Point mutations in a minibinder against a VOC family protein

The target is a VOC family protein from Planctomycetota.

Target sequence: MEMPSPLCHFELMTDDPERAQAFYGAVFGWSFDNESMPGYALINAGAEPSGGMMRRPPEAPSAAFHTYFQVDNVSVALHKAASHGGRVVLPATEIPHVGTMAMVADPDGVVIGILKPQSD

Starting minibinder sequence: NKGIFMLIAFALSTIAGYVSVSDDKKEKRTLKDFLKEYIEEFAEYFKKDDEFKKFFKEIVKQIKKLIEKN

In silico complex, binder last:
């Protein structure tokens, strides 16, 4: 049948990126690239999936890790999500050089990302 | 850089997701202002990259559609 949809990217939204980098660097040995993107630290956790770190938006719920899952077909995944109590947050969007992205909220309002990477 | 485009799309999409699920107009406005700051920062940082400008225009177009409905 279908293969499971694995986690392919994670993001930490934090009130203090410097303090978070010190913590995760010391505890988990992560390293960070603060130079490639303004306001977004690239996380090297030693293996895939890769991650990112940014300052928590004002009025966002709480500091948290956010997740993106790789699927075989974004339109199918969105249809399934809607049929199982989810809500489409961002519709399927073709992004050059990246693939197709979307976002859904699960029945409890947890927002998650969906990605079909562009083929090489 | 393909990796950079994906990370930008993730960051903007996550913030837009918070706008979409918020039920409070004041919260939505604050989140939209935060999103605008990121959009402006990315545009300025990568302003000399023609491939980035094409990609970024598309993602911002989709984000604006979502925000204008909410």
């Amino acid at each position: 049948m279908e293969m499971p949809s694995p986690l392919c990217h994670f993001e930490l939204m934090t009130d203090d990126p410097e303090r978070a980098q010190a913590f995760y660097g010391a505890v988990f040995g992560w390293s960070f690239d603060n130079e490639s993107m303004p306001g977004y630290a690239l996380i090297n956790a030693g293996a895939e999936p890769s991650g990112g770190m940014m300052r928590r938006p004002p009025e966002a719920p709480s500091a948290a890790f956010h997740t993106y899952f790789q699927v075989d077909n974004v339109s199918v995944a969105l249809h399934k999500a809607a049929s199982h109590g989810g809500r489409v947050v961002l519709p399927a969007t073709e992004i050059p050089h990246v693939g197709t992205m979307a976002m859904v909220a699960d029945p409890d309002g947890v927002v998650i990302g969906i990605l079909k990477p562009q083929s090489d | 850089n393909k990796g950079i485009f994906m990370l930008i799309a993730f960051a903007l999409s996550t913030i837009a997701g918070y706008v979409s699920v918020s039920d409070d107009k004041k919260e939505k406005r604050t989140l939209k202002d935060f999103l605008k700051e990121y959009i402006e920062e990315f545009a300025e940082y990568f302003k000399k990259d023609d491939e980035f400008k094409k990609f970024f225009k598309e993602i911002v177009k989709q984000i604006k559609k979502l925000i204008e409905k909410n």

All structures and binding effects described here are predicted by computation, and none has been measured.

The first candidate carries I15A in helix 1 of the binder, where Ile15 rests against target Met54. The calculation is indifferent to the change, and the starting design is retained. Alanine only grazes target Met54 and Pro57, but binder Thr14 now reaches Met54, which may compensate for the shorter side chain.

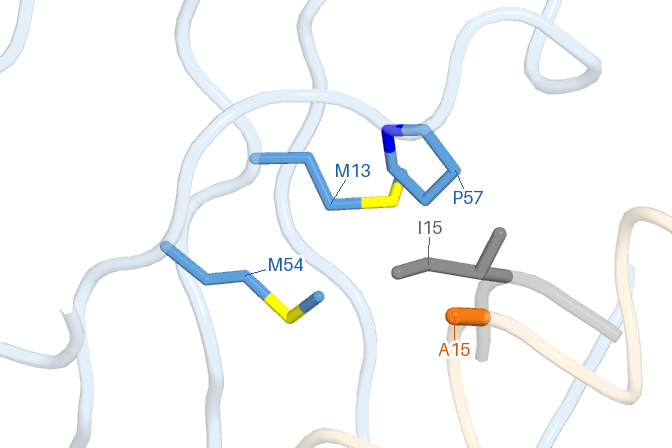
Close-up of I15A, with the old side chain in gray, the new one in orange and target Met13, Met54 and Pro57 in blue. Dashes in these pictures mark polar contacts in a single prediction; the text follows the consensus of the predictions, so the two can differ.

F10P replaces a helix 1 residue that contacts target His9, Tyr68, Met101 and Leu115 and hydrogen bonds to Tyr68 through its backbone. This mutation is disfavored by the calculation. No reliable binding pose emerges, plausibly because proline both distorts the helix and offers much less nonpolar surface.

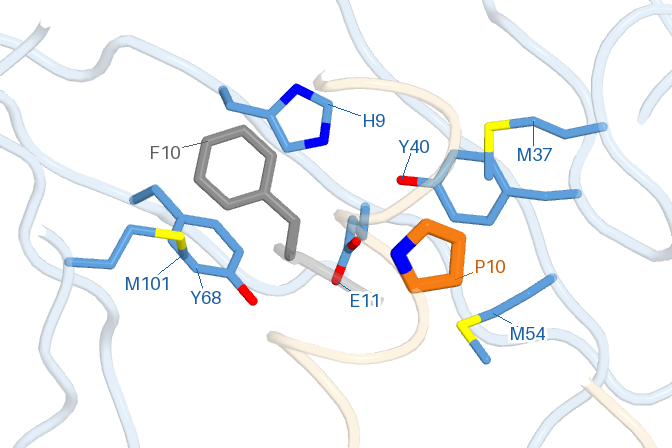
F10P laid onto the earlier design's pose, near target His9, Glu11, Tyr68 and Met101.

In helix 2, F46W enlarges a ring that only brushes target Ser36, Met37 and Pro38. The calculation disfavors the candidate. Its placement on the target is uncertain, so contacts offer no explanation, although the larger ring might crowd the binder's own helices.

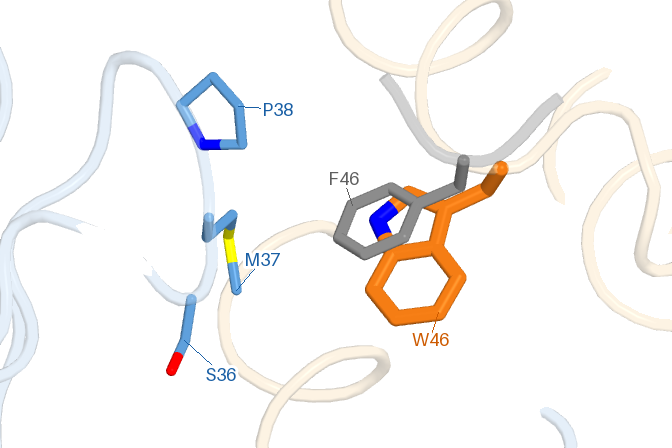
The F46W site beside target Ser36, Met37 and Pro38.

L7Q puts a polar amide in helix 1, where Leu7 lies against target Met37, Tyr40 and Leu42. It is neither favored nor disfavored and is not carried forward. Glutamine keeps the contacts with Met37 and Leu42, suggesting that its methylene groups can partly stand in for leucine.

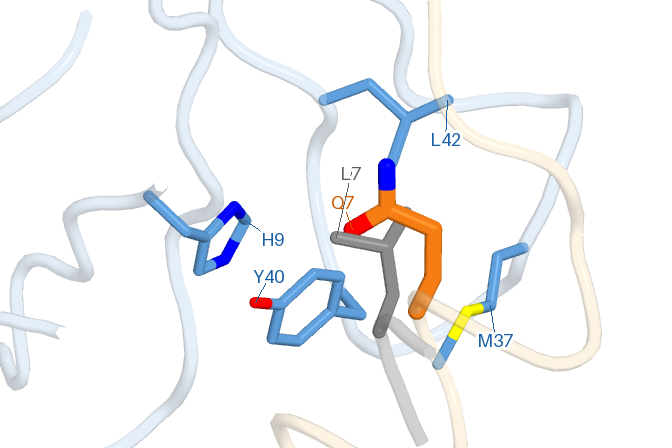
L7Q with target His9, Met37, Tyr40 and Leu42.

Binder Thr14, in helix 1, hydrogen bonds to target Glu11 and Tyr68 and touches Met13 and His66. Its mutation T14L is disfavored. The complex cannot be modelled with confidence; a likely cause is that leucine adds bulk while depriving the polar target groups of a hydroxyl partner.

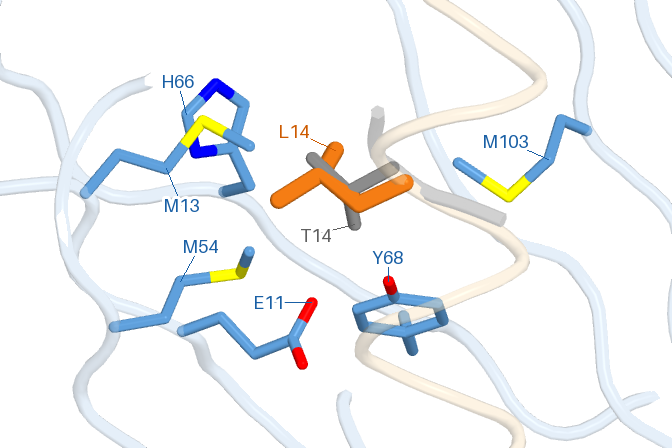
T14L among target Glu11, Met13, His66 and Tyr68.

F42H alters a helix 2 ring that sits on the target loop residues Met37 and Pro38. The calculation disfavors this exchange and gives no dependable pose. Histidine is smaller and more polar than phenylalanine and probably makes a poorer partner for these nonpolar side chains.

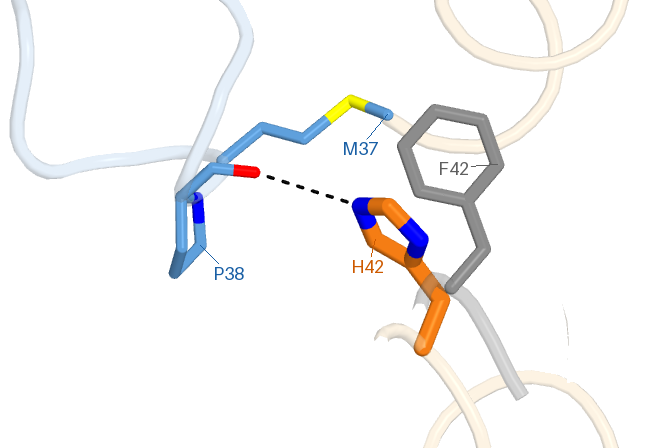
F42H next to target Met37 and Pro38.

A11G removes the methyl group of binder Ala11, a helix 1 residue that touches target Tyr40 and forms a backbone hydrogen bond to target Glu11. The candidate is disfavored, with its binding mode unresolved. Glycine may both loosen the helix and leave a gap beside Tyr40.

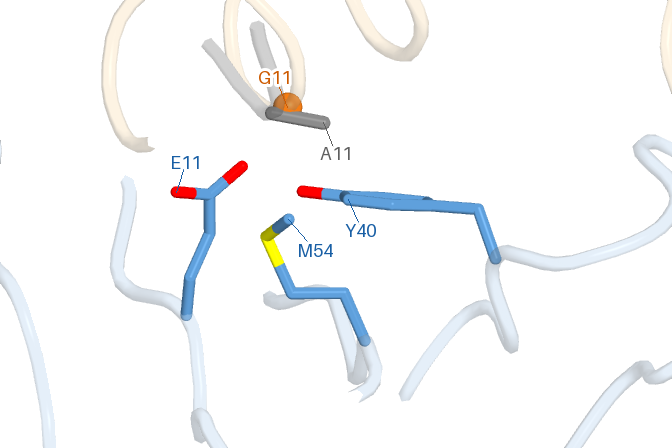
A11G with target Glu11, Tyr40 and Met54.

F10V places a branched aliphatic residue where binder Phe10 meets target His9, Tyr68, Met101 and Leu115. The calculation strongly disfavors it, and the starting design remains the best design so far. There is no trustworthy pose to inspect, but valine may be too short to span these strand residues.

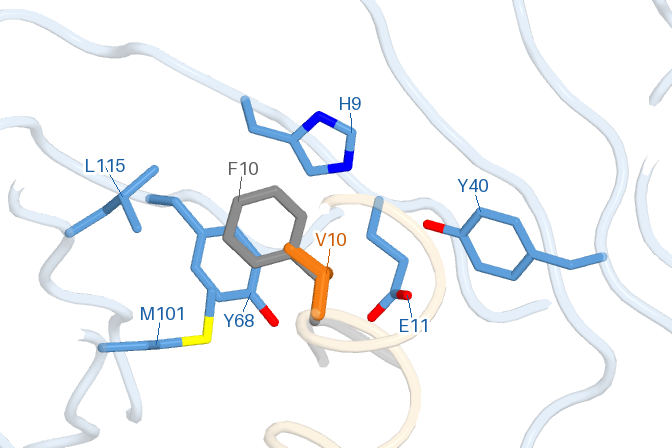
F10V facing target His9, Tyr68, Met101 and Leu115.

Y45F removes the hydroxyl from Tyr45 in helix 2, which hydrogen bonds to the backbone of target Glu35 and leans on Pro38. This candidate is strongly favored by the calculation and becomes the best design so far. Phe45 lies against target Ser36 and Pro38. Elsewhere, binder Lys2 trades its salt bridge with target Asp120 for contact with His9 and hydrogen bonds to Ser50 and the Cys8 backbone. Freed from its hydrogen bond, the ring may settle better on the loop, though the rearrangement of Lys2 could also contribute.

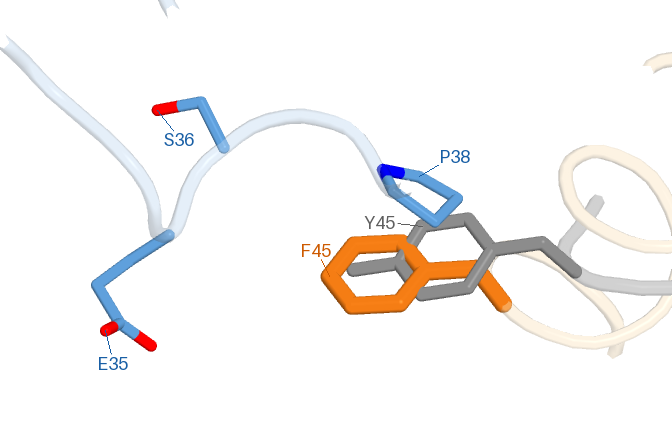
Y45F beside target Glu35, Ser36 and Pro38.

With Y45F carried forward, F34W changes a helix 2 residue that covers target Arg55, Pro57 and Pro58. The mutation is strongly disfavored. The binder is no longer placed reliably, perhaps because an indole is too large to fit against this stiff, proline-rich stretch.

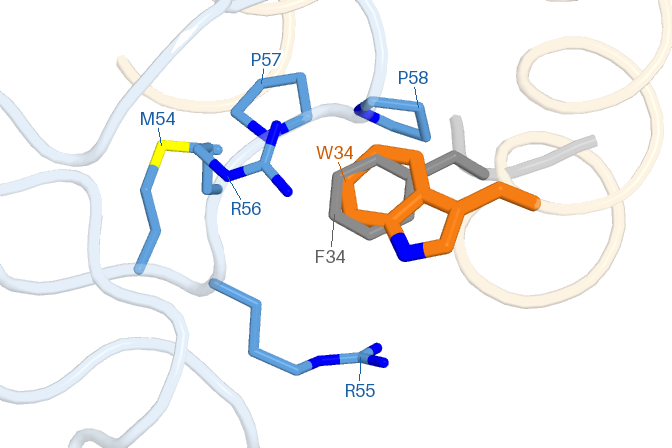
F34W along the target segment from Met54 to Pro58.

I4G deletes a side chain near the start of helix 1 that contacts target Met37. The calculation disfavors it by a wide margin. Gly4 hardly reaches Met37, and binder Lys2 loses interactions with target Cys8, His9 and Ser50. Reduced packing and a more flexible helix end are plausible causes.

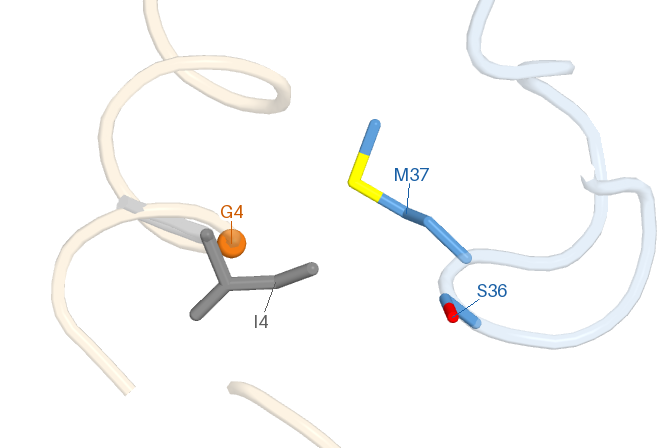
I4G near target Ser36 and Met37.

L31Y introduces an aromatic ring in helix 2, where Leu31 touches target Pro57, Pro58 and Glu59. The result is strongly disfavored. Tyr31 makes no consistent contact with the target, and binder Lys2 loses interactions with target His9 and Ser50. The longer, rigid side chain apparently cannot take leucine's place against the loop.

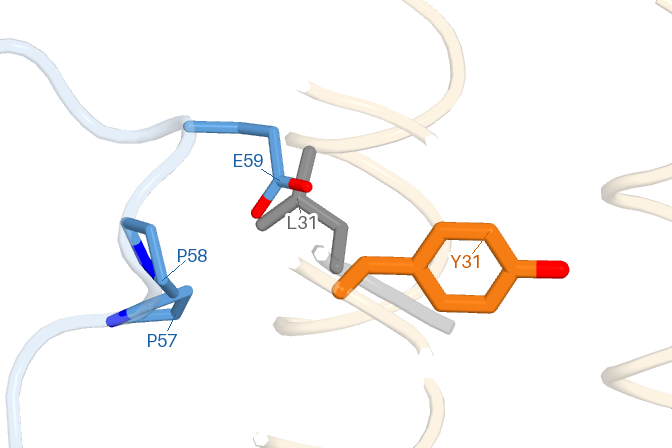
L31Y with target Pro57, Pro58 and Glu59.

A11G is next applied to the design containing Y45F, where binder Ala11 still touches target Tyr40 and hydrogen bonds to target Glu11 through its backbone. Here the calculation strongly disfavors it. The pose is again uncertain, consistent with a role for alanine in packing or helix stability.

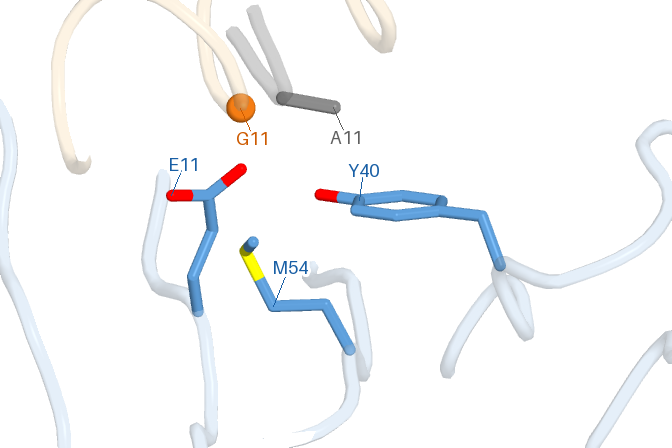
The A11G site beside target Glu11, Tyr40 and Met54.

F10I substitutes isoleucine for the helix 1 ring that contacts target His9, Tyr68, Met101 and Leu115. The calculation favors this mutation, which joins Y45F in the best design so far. Ile10 preserves those contacts and the backbone hydrogen bond to Tyr68, and it also touches target Glu11. Binder Met6 gains target Pro117, while the losses include the hydrogen bond from binder Ala11 to target Glu11 and a salt bridge from binder Glu37 to target Arg55. One carbon larger than valine, isoleucine may supply enough reach with less bulk than phenylalanine, although valine was assessed without Y45F.

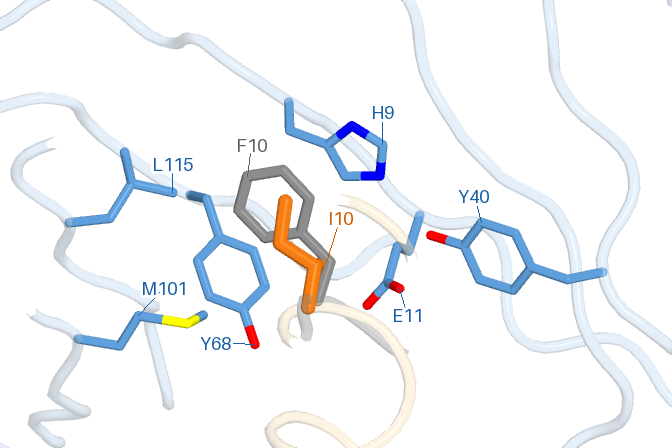
F10I among target His9, Glu11, Tyr68, Met101 and Leu115.

On this double mutant, F34W again enlarges the binder ring lying over target Arg55, Pro57 and Pro58. The candidate is heavily disfavored and lacks a well-defined pose. The repeated result suggests that space is limited here whether binder position 10 holds phenylalanine or isoleucine.

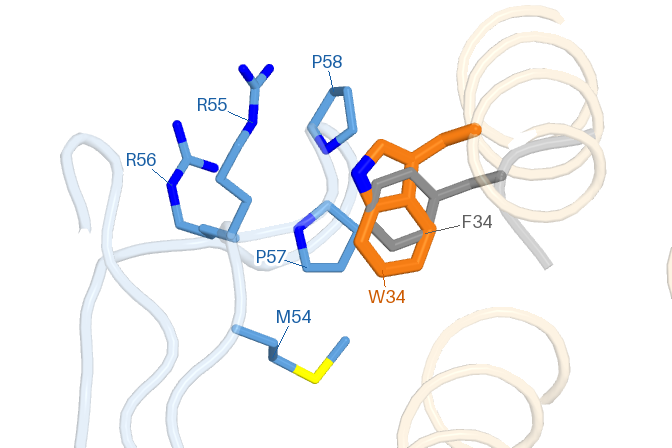
F34W beside target Arg55, Pro57 and Pro58.

F42Y adds a hydroxyl to the helix 2 ring that contacts target Met37 and Pro38. The calculation strongly disfavors the addition. Tyr42 keeps both partners and gains a hydrogen bond to the Pro38 backbone, while binder Ala9 and Thr14 lose target Val98 and His66, respectively. These contacts do not readily explain so large an effect, but the results for histidine and tyrosine together suggest that polar groups are costly to bury here.

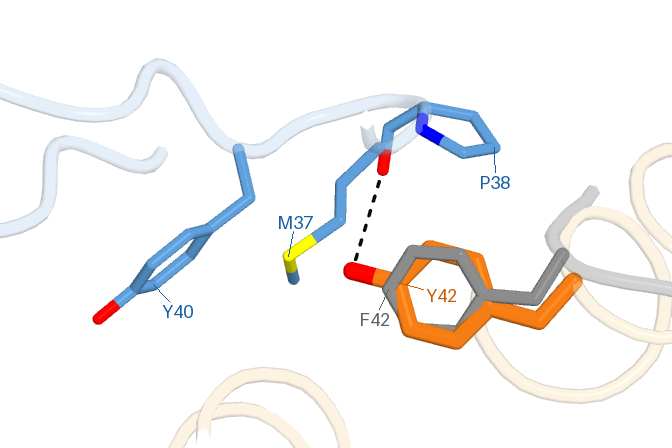
F42Y with target Met37, Pro38 and Tyr40.

Y18L exchanges a helix 1 tyrosine that rests on target Pro57 and Ala60 for leucine. This change is strongly disfavored. Leu18 touches target Met13 instead, and binder Ser20 loses its hydrogen bond to the backbone of target Val89. Leucine seems too short to reach the loop, and a new salt bridge between binder Lys26 and target Glu59 apparently does not compensate.

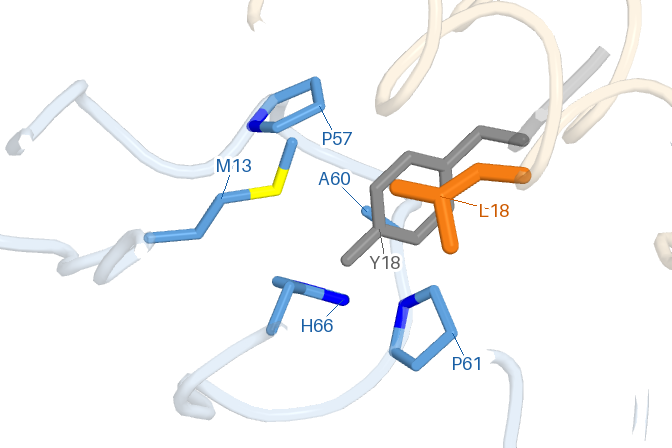
Y18L near target Met13, Pro57, Ala60 and His66.

F34R brings a positive charge to the site where binder Phe34 meets target Arg55, Pro57 and Pro58. It is disfavored by a large margin, and no convincing complex is predicted. Arginine gives up the aromatic face that suits proline rings and may also be repelled by target Arg55.

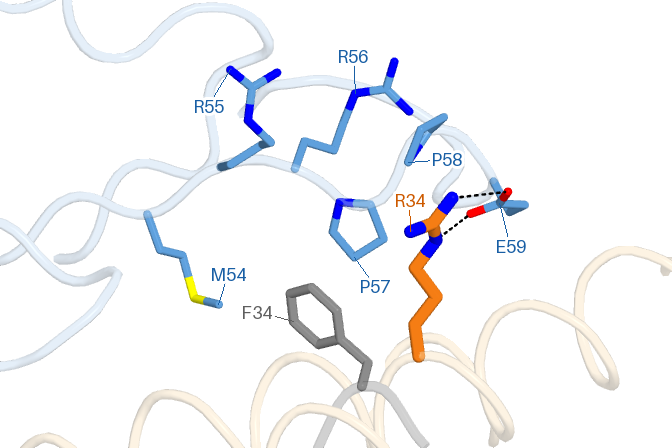
F34R along the target segment from Met54 to Glu59.

M6V shortens a helix 1 side chain that touches target Val98 and Pro117. The calculation strongly disfavors the candidate. Val6 retains only Val98, and binder Lys2 loses interactions with target Cys8, His9 and Ser50. Methionine's length probably lets it bridge its partners, and valine's lower helix propensity may unsettle this end of the binder.

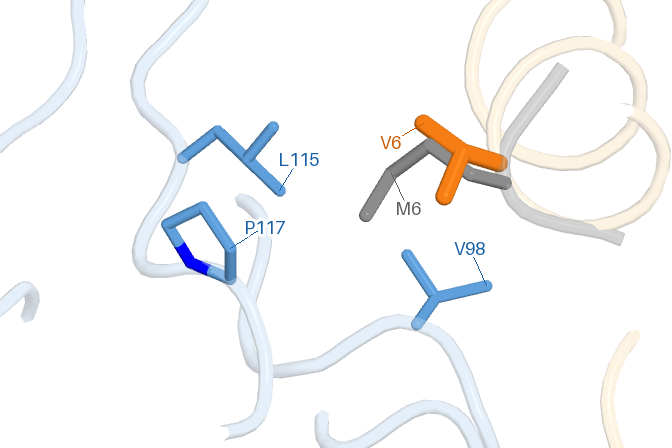
M6V with target Val98, Leu115 and Pro117.

The best design overall carries F10I and Y45F. It is strongly favored over the starting design, and its interface is predicted with confidence.

Final sequence: NKGIFMLIAIALSTIAGYVSVSDDKKEKRTLKDFLKEYIEEFAEFFKKDDEFKKFFKEIVKQIKKLIEKN

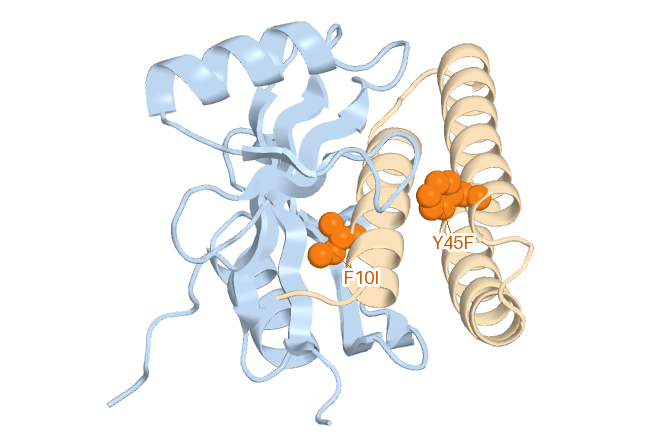
The whole final complex, with the target in pale blue, the binder in pale orange and the side chains changed by F10I and Y45F as orange spheres.

Against this target, the predictions favor a largely nonpolar binder face with closely matched side-chain sizes. In helix 1, position 10 meets the target's strands around Tyr68, Met101 and Leu115, where isoleucine is preferred to phenylalanine and both valine and proline are disfavored. Binder Thr14 supplies a small polar side chain for target Glu11 and Tyr68, and Ala11 a methyl group for target Tyr40. Binder Ile4, Met6 and Tyr18 appear to need their reach, whereas position 7 tolerates glutamine and position 15 alanine.

In helix 2, the predictions favor phenylalanine at positions 42 and 45 against the target loop around Pro38, and Leu31 and Phe34 against target Pro57 and Pro58. They argue against polar rings at 42 and 45, larger rings at 31, 34 and 46, arginine at 34, and glycine at 4 or 11. An added hydrogen bond is no guarantee of better predicted binding: at both 42 and 45, the plain phenyl ring is favored over a tyrosine that bonds to the target's backbone.